The target was an acyl-CoA thioester hydrolase from Bacillales.

Target sequence: MPLTTTLQVRFNECDGLGHVNNAVYYTYMETARIELFQMLDPEMDLNDWKLIVASTSCEYKSQASFAQWLKVTTEAERIGNSSFTLLHRISDLKTDELIAVGRAVLVHYDYRRQRSLPLTKEMRNTLQSLQLPQ

Starting minibinder sequence: SRERIDAVQDVVRRFYAAGDMSPAGLARLRQELIDNGASEVDAQTIVNLAQFVELDDLLDFVEHRLN

Co-folded model of the target and the binder:
Amino acid sequence: MPLTTTLQVRFNECDGLGHVNNAVYYTYMETARIELFQMLDPEMDLNDWKLIVASTSCEYKSQASFAQWLKVTTEAERIGNSSFTLLHRISDLKTDELIAVGRAVLVHYDYRRQRSLPLTKEMRNTLQSLQLPQ
Amino acid sequence: SRERIDAVQDVVRRFYAAGDMSPAGLARLRQELIDNGASEVDAQTIVNLAQFVELDDLLDFVEHRLN
């Protein structure tokens, strides 16, 4: 089942036309990823964090406006040996109108040794629970 | 298409065989990926991943992304 994050558009996130600045959608996706990371390991020490965001992208479908309630869903689109791809859908909370679609590619990585690490069994199990049935 | 996936994966294999992680090597990787059918976004993602992951993981990314 996809992970769902709910948030409300803040005044400071909008441009002079009252629409969410395109860059802010990356922040919404980041918020959703933090919730996933807390699921992965609730006792995780953020000072020993070992995930790199190697790439993010976002495709804009429609506009979001000040005070609008948004839903961000997160699913695991791909689970590799050391990396995985998350698919984020940002929609209006009430109407389900699609606002934006984003992707993030993350790598399990040892910064000290500068090398990738295999995804742990626990990480795989959590990510697999976020895959849509296919 | 399978042909596009194969072509992009062959570019990736050649890059790892050469092992040139210099700015010039990465720029060549990016351009060769585009020439063989990767979008600009996918090519940049592959270049970014090449700096962090092993060959098999990157081939897996290509398989899933371009399929």

All structures and outcomes reported here were computed with a structural model and, though plausible, have not been checked by experiment.

The first candidate, Asp60Ser in helix 4 of the binder, was predicted to weaken binding. Asp60 had formed a salt bridge with target Arg78, whereas the shorter, uncharged serine hardly reached it. Losing the charge pair probably accounted for the decline, and the starting design remained the running best.

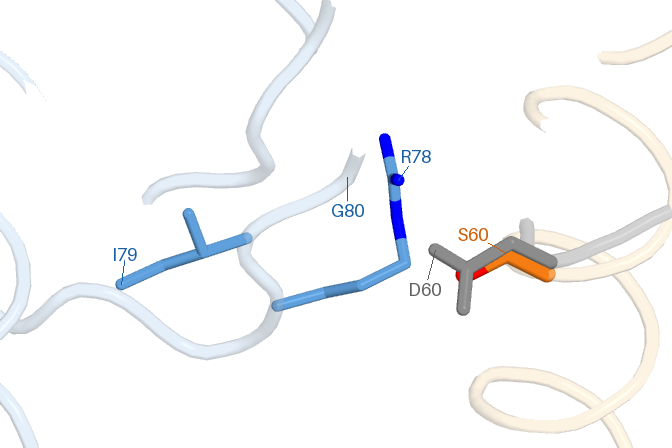
Asp60Ser is shown with the old side chain in gray, the new one in orange, and target Arg78, Ile79 and Gly80 in blue. Here and below, any dashes link polar atoms that lie close in one sampled model; the text follows the consensus of the predictions, so the two can differ.

Thr45Ser and Phe52Leu, made together in helix 3, were predicted to be helpful. Ser45 kept the hydrogen bond to target Ser55 without the threonine's packing. Leu52 retained the phenylalanine's contacts with target Ile52, Val107 and Tyr109 and added Ala54, suggesting that a smaller aliphatic group suited this hydrophobic patch. Binder Asn48 and Phe61 also gained packing against target Ala54 and Val105, respectively. Neither replacement could be credited alone, and both were carried forward.

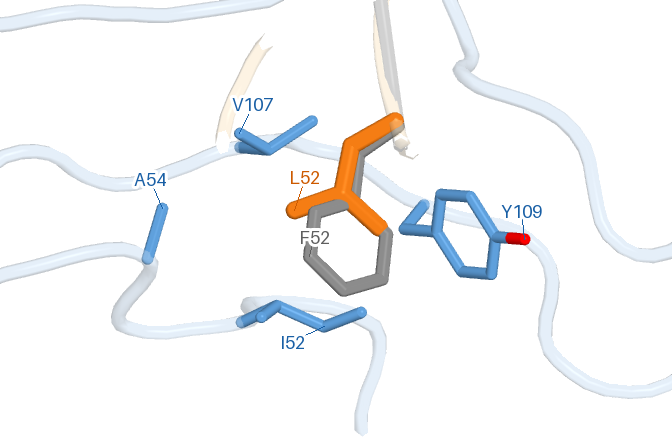
Phe52Leu is shown among target Ile52, Ala54, Val107 and Tyr109.

Ala50Val, also in helix 3, was predicted to be harmless but offered no gain. Neither side chain made lasting contact with the target, so the added bulk apparently had nothing to act on. Ala50 was retained.

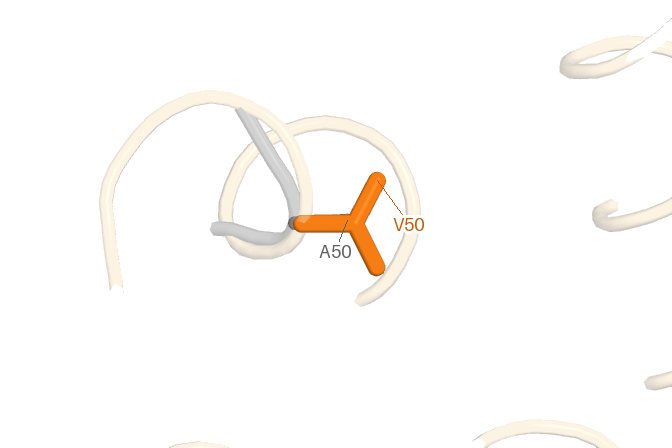
Ala50Val is shown with no target residue near enough to be drawn.

Asp60Ser was then repeated on the running best, where it was predicted to be harmful. The salt bridge to target Arg78 again gave way to a marginal contact, and the replacement was dropped.

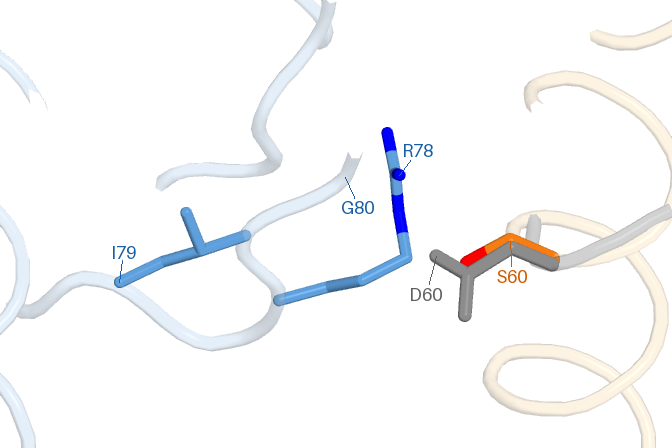
Asp60Ser is shown beside target Arg78, Ile79 and Gly80.

A candidate combining Glu54Thr in the loop before helix 4 with Asp60Gln, Phe61Trp and Arg65Met in that helix was far less likely to bind, by the model. It could not be placed reliably on the target, so its contacts were unknown. Previously, Glu54 had grazed target Ser116, Asp60 had paired with target Arg78, Phe61 had rested on target Arg78 and Val105, and Arg65 had lain against the like-charged target Arg103. Removing the salt bridge while enlarging the neighboring ring may have contributed. None of the four was kept.

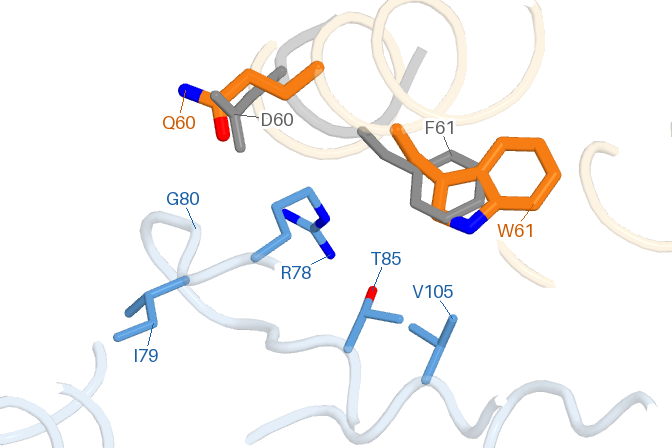
Phe61Trp and Asp60Gln are shown with target Arg78, Ile79, Gly80, Thr85 and Val105.

Ser45Glu, Asp57Ala, Phe61Pro and His64Gln together were predicted to weaken binding greatly and were discarded. No dependable bound structure emerged. In the running best, Asp57 in helix 4 had hydrogen-bonded to the backbone of target Asn81, Ser82 and Ser83 and to the Ser83 side chain, besides forming a salt bridge with target Arg78. An alanine side chain can do none of this, and proline tends to break helices. The Ser45 bond to target Ser55 and the His64 packing against target Arg78 were also at stake, so no single cause could be assigned.

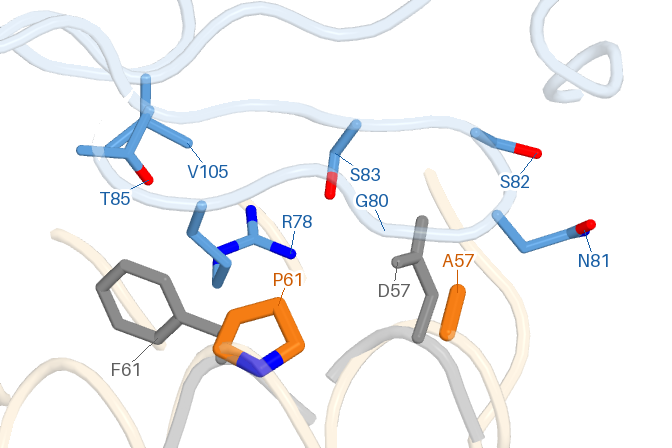
Asp57Ala and Phe61Pro are shown overlaid on the earlier design's pose, near target Arg78, Asn81, Ser82, Ser83 and Val105.

The loop replacement Val53Met was inferior by the score. Methionine lay against target Val107 as valine had, but binder Ser45 lost its hydrogen bond to target Ser55, and binder Asn48 lost both its packing against target Ala54 and its bond to that residue's backbone. The longer side chain may have shifted helix 3. Val53 stayed.

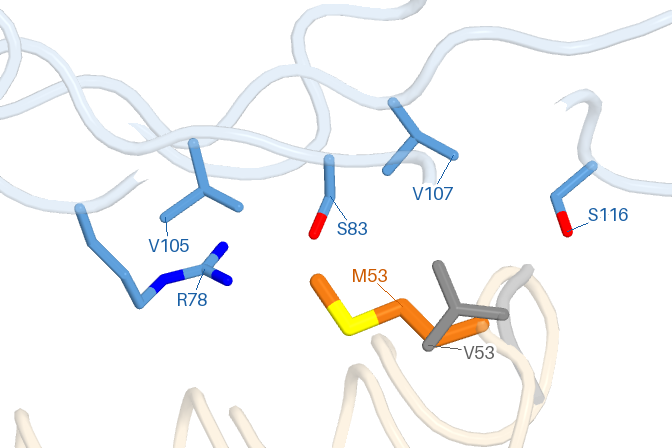
Val53Met is shown with target Arg78, Ser83, Val105, Val107 and Ser116.

The candidate carrying Glu32Gln in helix 2 and Leu58Ala, Asp60Ser and Phe61Asp in helix 4 was expected to be a stronger binder, and it became the running best. Positions 32 and 58 had no persistent target contact before or after. Ser60 now hydrogen-bonded to target Arg78, while Asp61 only brushed target Arg78, Thr85 and Val105. Binder His64 gained a hydrogen bond to target Glu77 and packing against Glu77 and Thr85. The losses were the Ser45 bond to target Ser55, the Asn48 packing against target Ala54 and the Asp57 salt bridge to target Arg78. Removing the phenyl ring may have let helix 4 settle so that serine could reach the arginine, although the four effects were not separated.

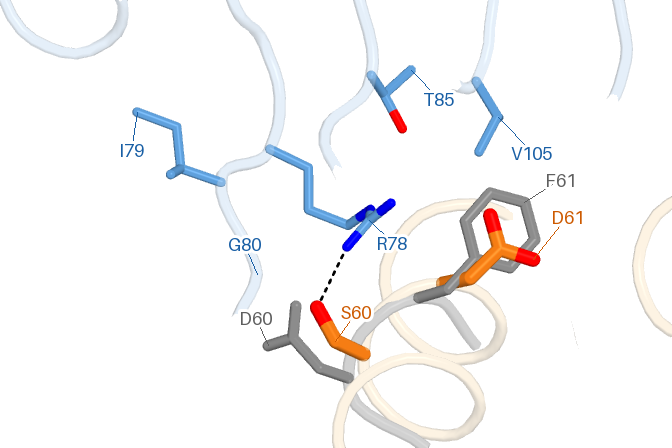
Phe61Asp and Asp60Ser are shown with target Arg78, Ile79, Gly80, Thr85 and Val105.

Combining Asn48Leu, Leu49Pro, Asp57Ile and Asp61Tyr was predicted to be very harmful, and the model found no convincing placement. Asn48 and Asp61 had made only faint contacts, but Leu49 had packed against target Val105 and Asp57 had bonded to target Asn81, Ser82 and Ser83. A proline within helix 3 and the loss of the Asp57 carboxylate were plausible causes. The running best was unchanged.

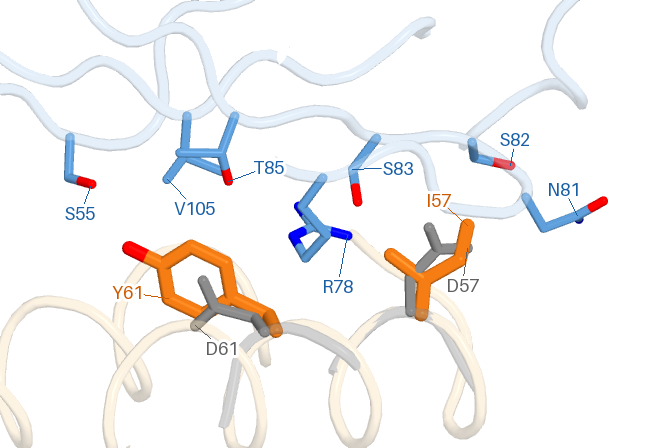
Asp57Ile and Asp61Tyr are shown overlaid on the earlier design's pose, near target Arg78, Asn81, Ser82, Ser83, Thr85 and Val105.

Ser45Thr, a return to the starting residue, was predicted to weaken binding. Threonine packed against target Ser55 and hydrogen-bonded to it, where serine had by now only grazed it. However, binder Arg65 lost the bond it made to that same target residue in the running best. The two positions may have competed for one partner, and Ser45 was kept.

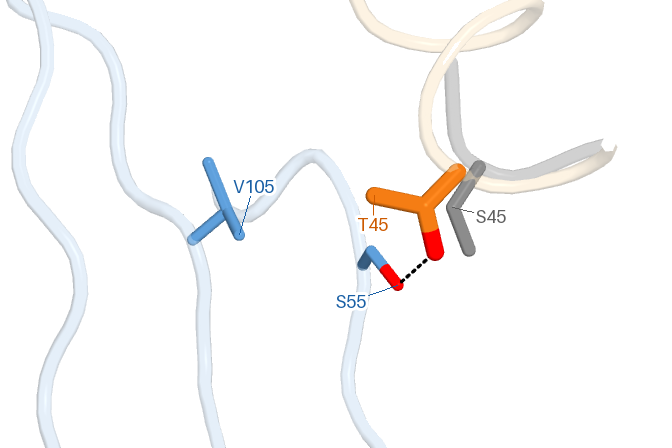
Ser45Thr is shown beside target Ser55 and Val105.

His64Ser left predicted binding about the same and was not adopted. Serine preserved the hydrogen bond to target Glu77 and the contact with target Arg78 but gave up packing against Glu77 and Thr85, while binder Asp57 gained contact with target Gly80. The imidazole ring thus seemed dispensable when the polar link survived.

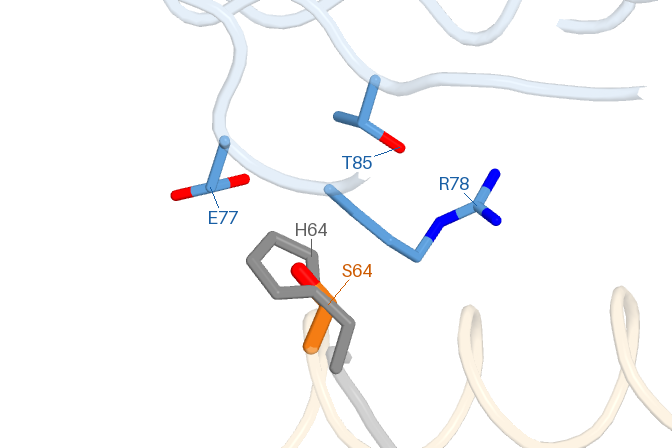
His64Ser is shown with target Glu77, Arg78 and Thr85.

With Asp61Tyr alone, the design was less likely to bind, by the model. Tyrosine rested on target Arg78 and Val105, which aspartate had scarcely touched, and binder Ser45 regained its bond to target Ser55. Yet Ser60 lost its bond to target Arg78, His64 left target Thr85, and Arg65 lost its bond to target Ser55 and approached the positive target Arg103. The ring appeared to disturb its neighbors along helix 4, and Asp61 remained.

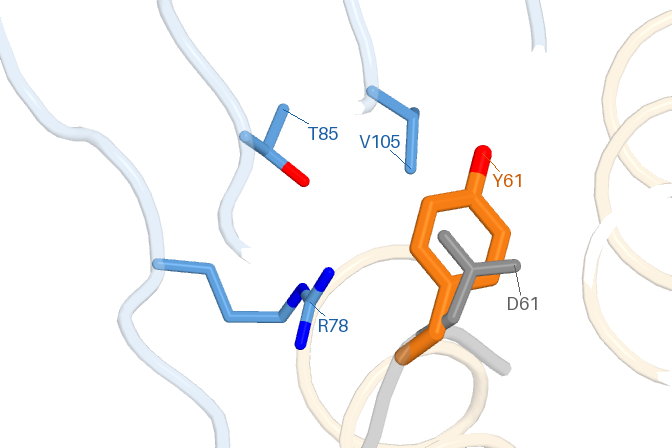
Asp61Tyr is shown with target Arg78, Thr85 and Val105.

Glu54Gln with Ser60Gln was predicted to be neutral. Position 54 stayed at the fringe of target Ser116. Gln60 kept the hydrogen bond to target Arg78, packed against it and bonded to the backbone of target Ile79. Binder Asp61 also gained a salt bridge to that arginine and Asp57 met target Gly80, while His64 lost its packing against target Thr85. The contacts did not explain why these additions brought no benefit, and neither replacement was retained.

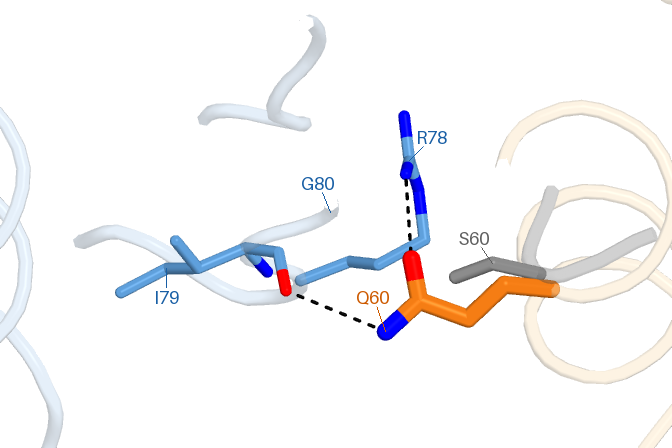
Ser60Gln is shown beside target Arg78, Ile79 and Gly80.

The Leu49Phe candidate was expected to be a much weaker binder. From helix 3, leucine had packed against target Val105, and phenylalanine extended this to target Ala54, Ser83 and Val107. Meanwhile, binder Leu52 lost contact with target Ala54 and Arg65 lost its bond to target Ser55. The ring probably crowded a space better sized for leucine, which was kept.

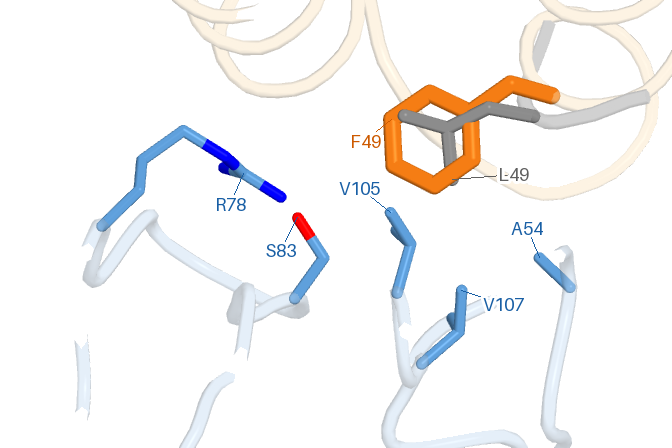
Leu49Phe is shown among target Ala54, Arg78, Ser83, Val105 and Val107.

Ser45Ile paired with Leu52Phe was markedly inferior by the score and was set aside. Isoleucine packed against target Ser55 but had no hydroxyl to offer it, and Phe52 lacked the leucine's contact with target Ala54. The His64 packing against target Thr85 and the Arg65 bond to target Ser55 also disappeared. Extra bulk on helix 3 may have altered how helix 4 sat, though either replacement could have been responsible.

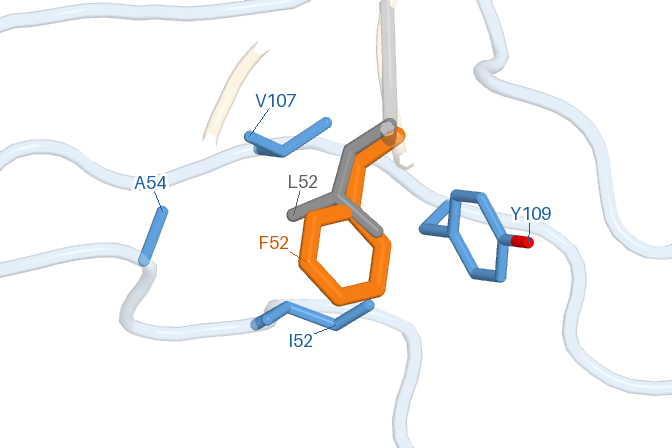
Leu52Phe is shown among target Ile52, Ala54, Val107 and Tyr109.

Val41Glu in helix 3 was predicted to strengthen binding and entered the running best. Valine had made no stable target contact, and glutamate only skimmed target Ser57. A polar side chain may have suited this edge of the interface, but so light a contact did not explain the gain.

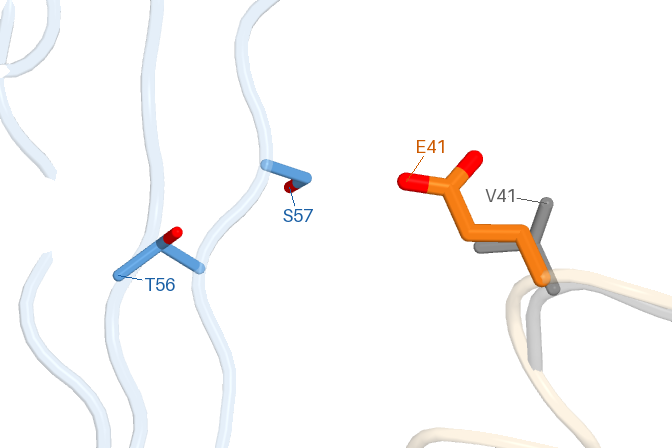
Val41Glu is shown near target Thr56 and Ser57.

Ser60Ala was predicted to be harmful. Without the hydroxyl, position 60 lost its hydrogen bond to target Arg78, and binder Asp57 also lost its bond to the side chain of target Ser83. This agreed with the earlier signs that a polar link to the arginine mattered, and Ser60 stayed.

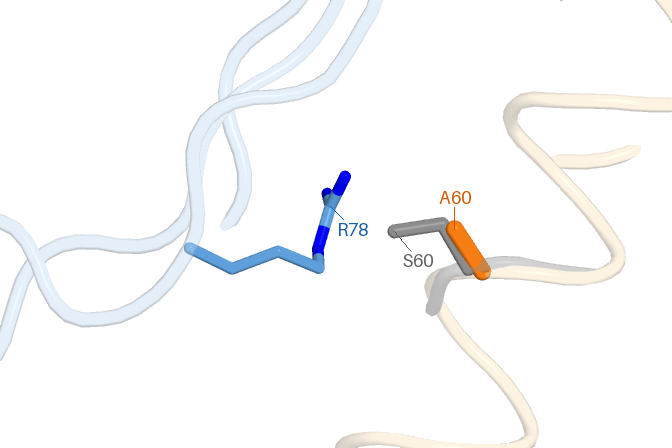
Ser60Ala is shown beside target Arg78.

A candidate with Glu41Met, Ser45Leu, Leu52Tyr and Asp61His was much less likely to bind, by the model, and was not carried forward. Its position on the target was too uncertain for contacts to be assigned. Glu41, Ser45 and Asp61 had touched the target only lightly, whereas Leu52 had sat against target Ile52, Ala54, Val107 and Tyr109. Larger side chains at 45, 52 and 61 may all have fitted poorly, but their effects could not be told apart.

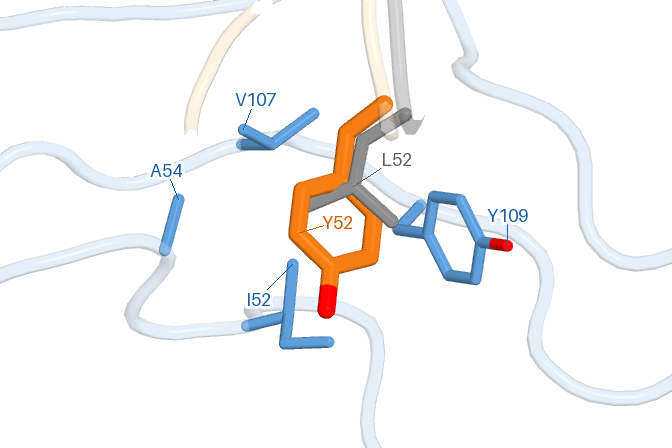
Leu52Tyr is shown among target Ile52, Ala54, Val107 and Tyr109.

The best design overall carried Glu32Gln, Val41Glu, Thr45Ser, Phe52Leu, Leu58Ala, Asp60Ser and Phe61Asp. It was expected to be a far stronger binder than the starting design, and its interface was modelled with confidence.

Final sequence: SRERIDAVQDVVRRFYAAGDMSPAGLARLRQQLIDNGASEEDAQSIVNLAQLVELDDALSDVEHRLN

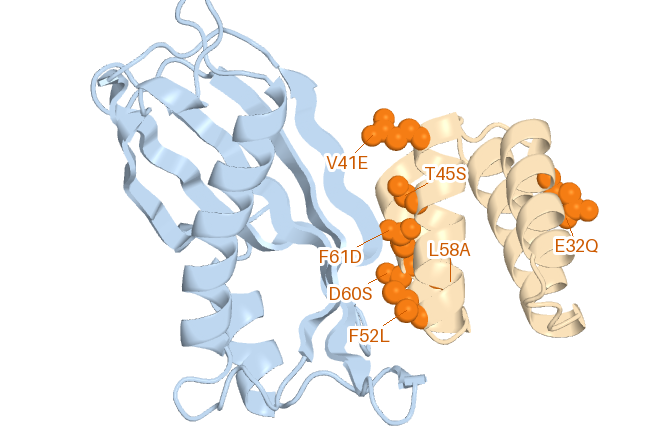
The whole final complex is shown with the target in pale blue, the binder in pale orange and the side chains that differ from the start as orange spheres.

Against the target's hydrophobic strand surface, the predictions favored aliphatic side chains of moderate size: binder Leu49 on target Val105, Val53 on target Val107, and Leu52 on target Ile52, Ala54, Val107 and Tyr109. Around this patch, the favored design relied on hydrogen bonds, from Asp57 to target Asn81, Ser82 and Ser83, from Asn48 to the backbone of target Ala54, and from Arg65 to target Ser55, although none of these three binder residues was replaced alone. Position 60 did best with a polar group that reached target Arg78, which serine managed only after other replacements had accompanied it. Histidine or serine at 64 could serve target Glu77, and glutamate was preferred to valine at 41.

The predictions disfavored side chains larger than serine at 45, phenylalanine at 49, methionine at 53, alanine at 60 and tyrosine at 61, along with combinations that removed Asp57 and put proline in an interface helix. Larger residues often gained contacts of their own while their neighbors lost hydrogen bonds, so the model favored compact side chains that left helices 3 and 4 both engaged with the target.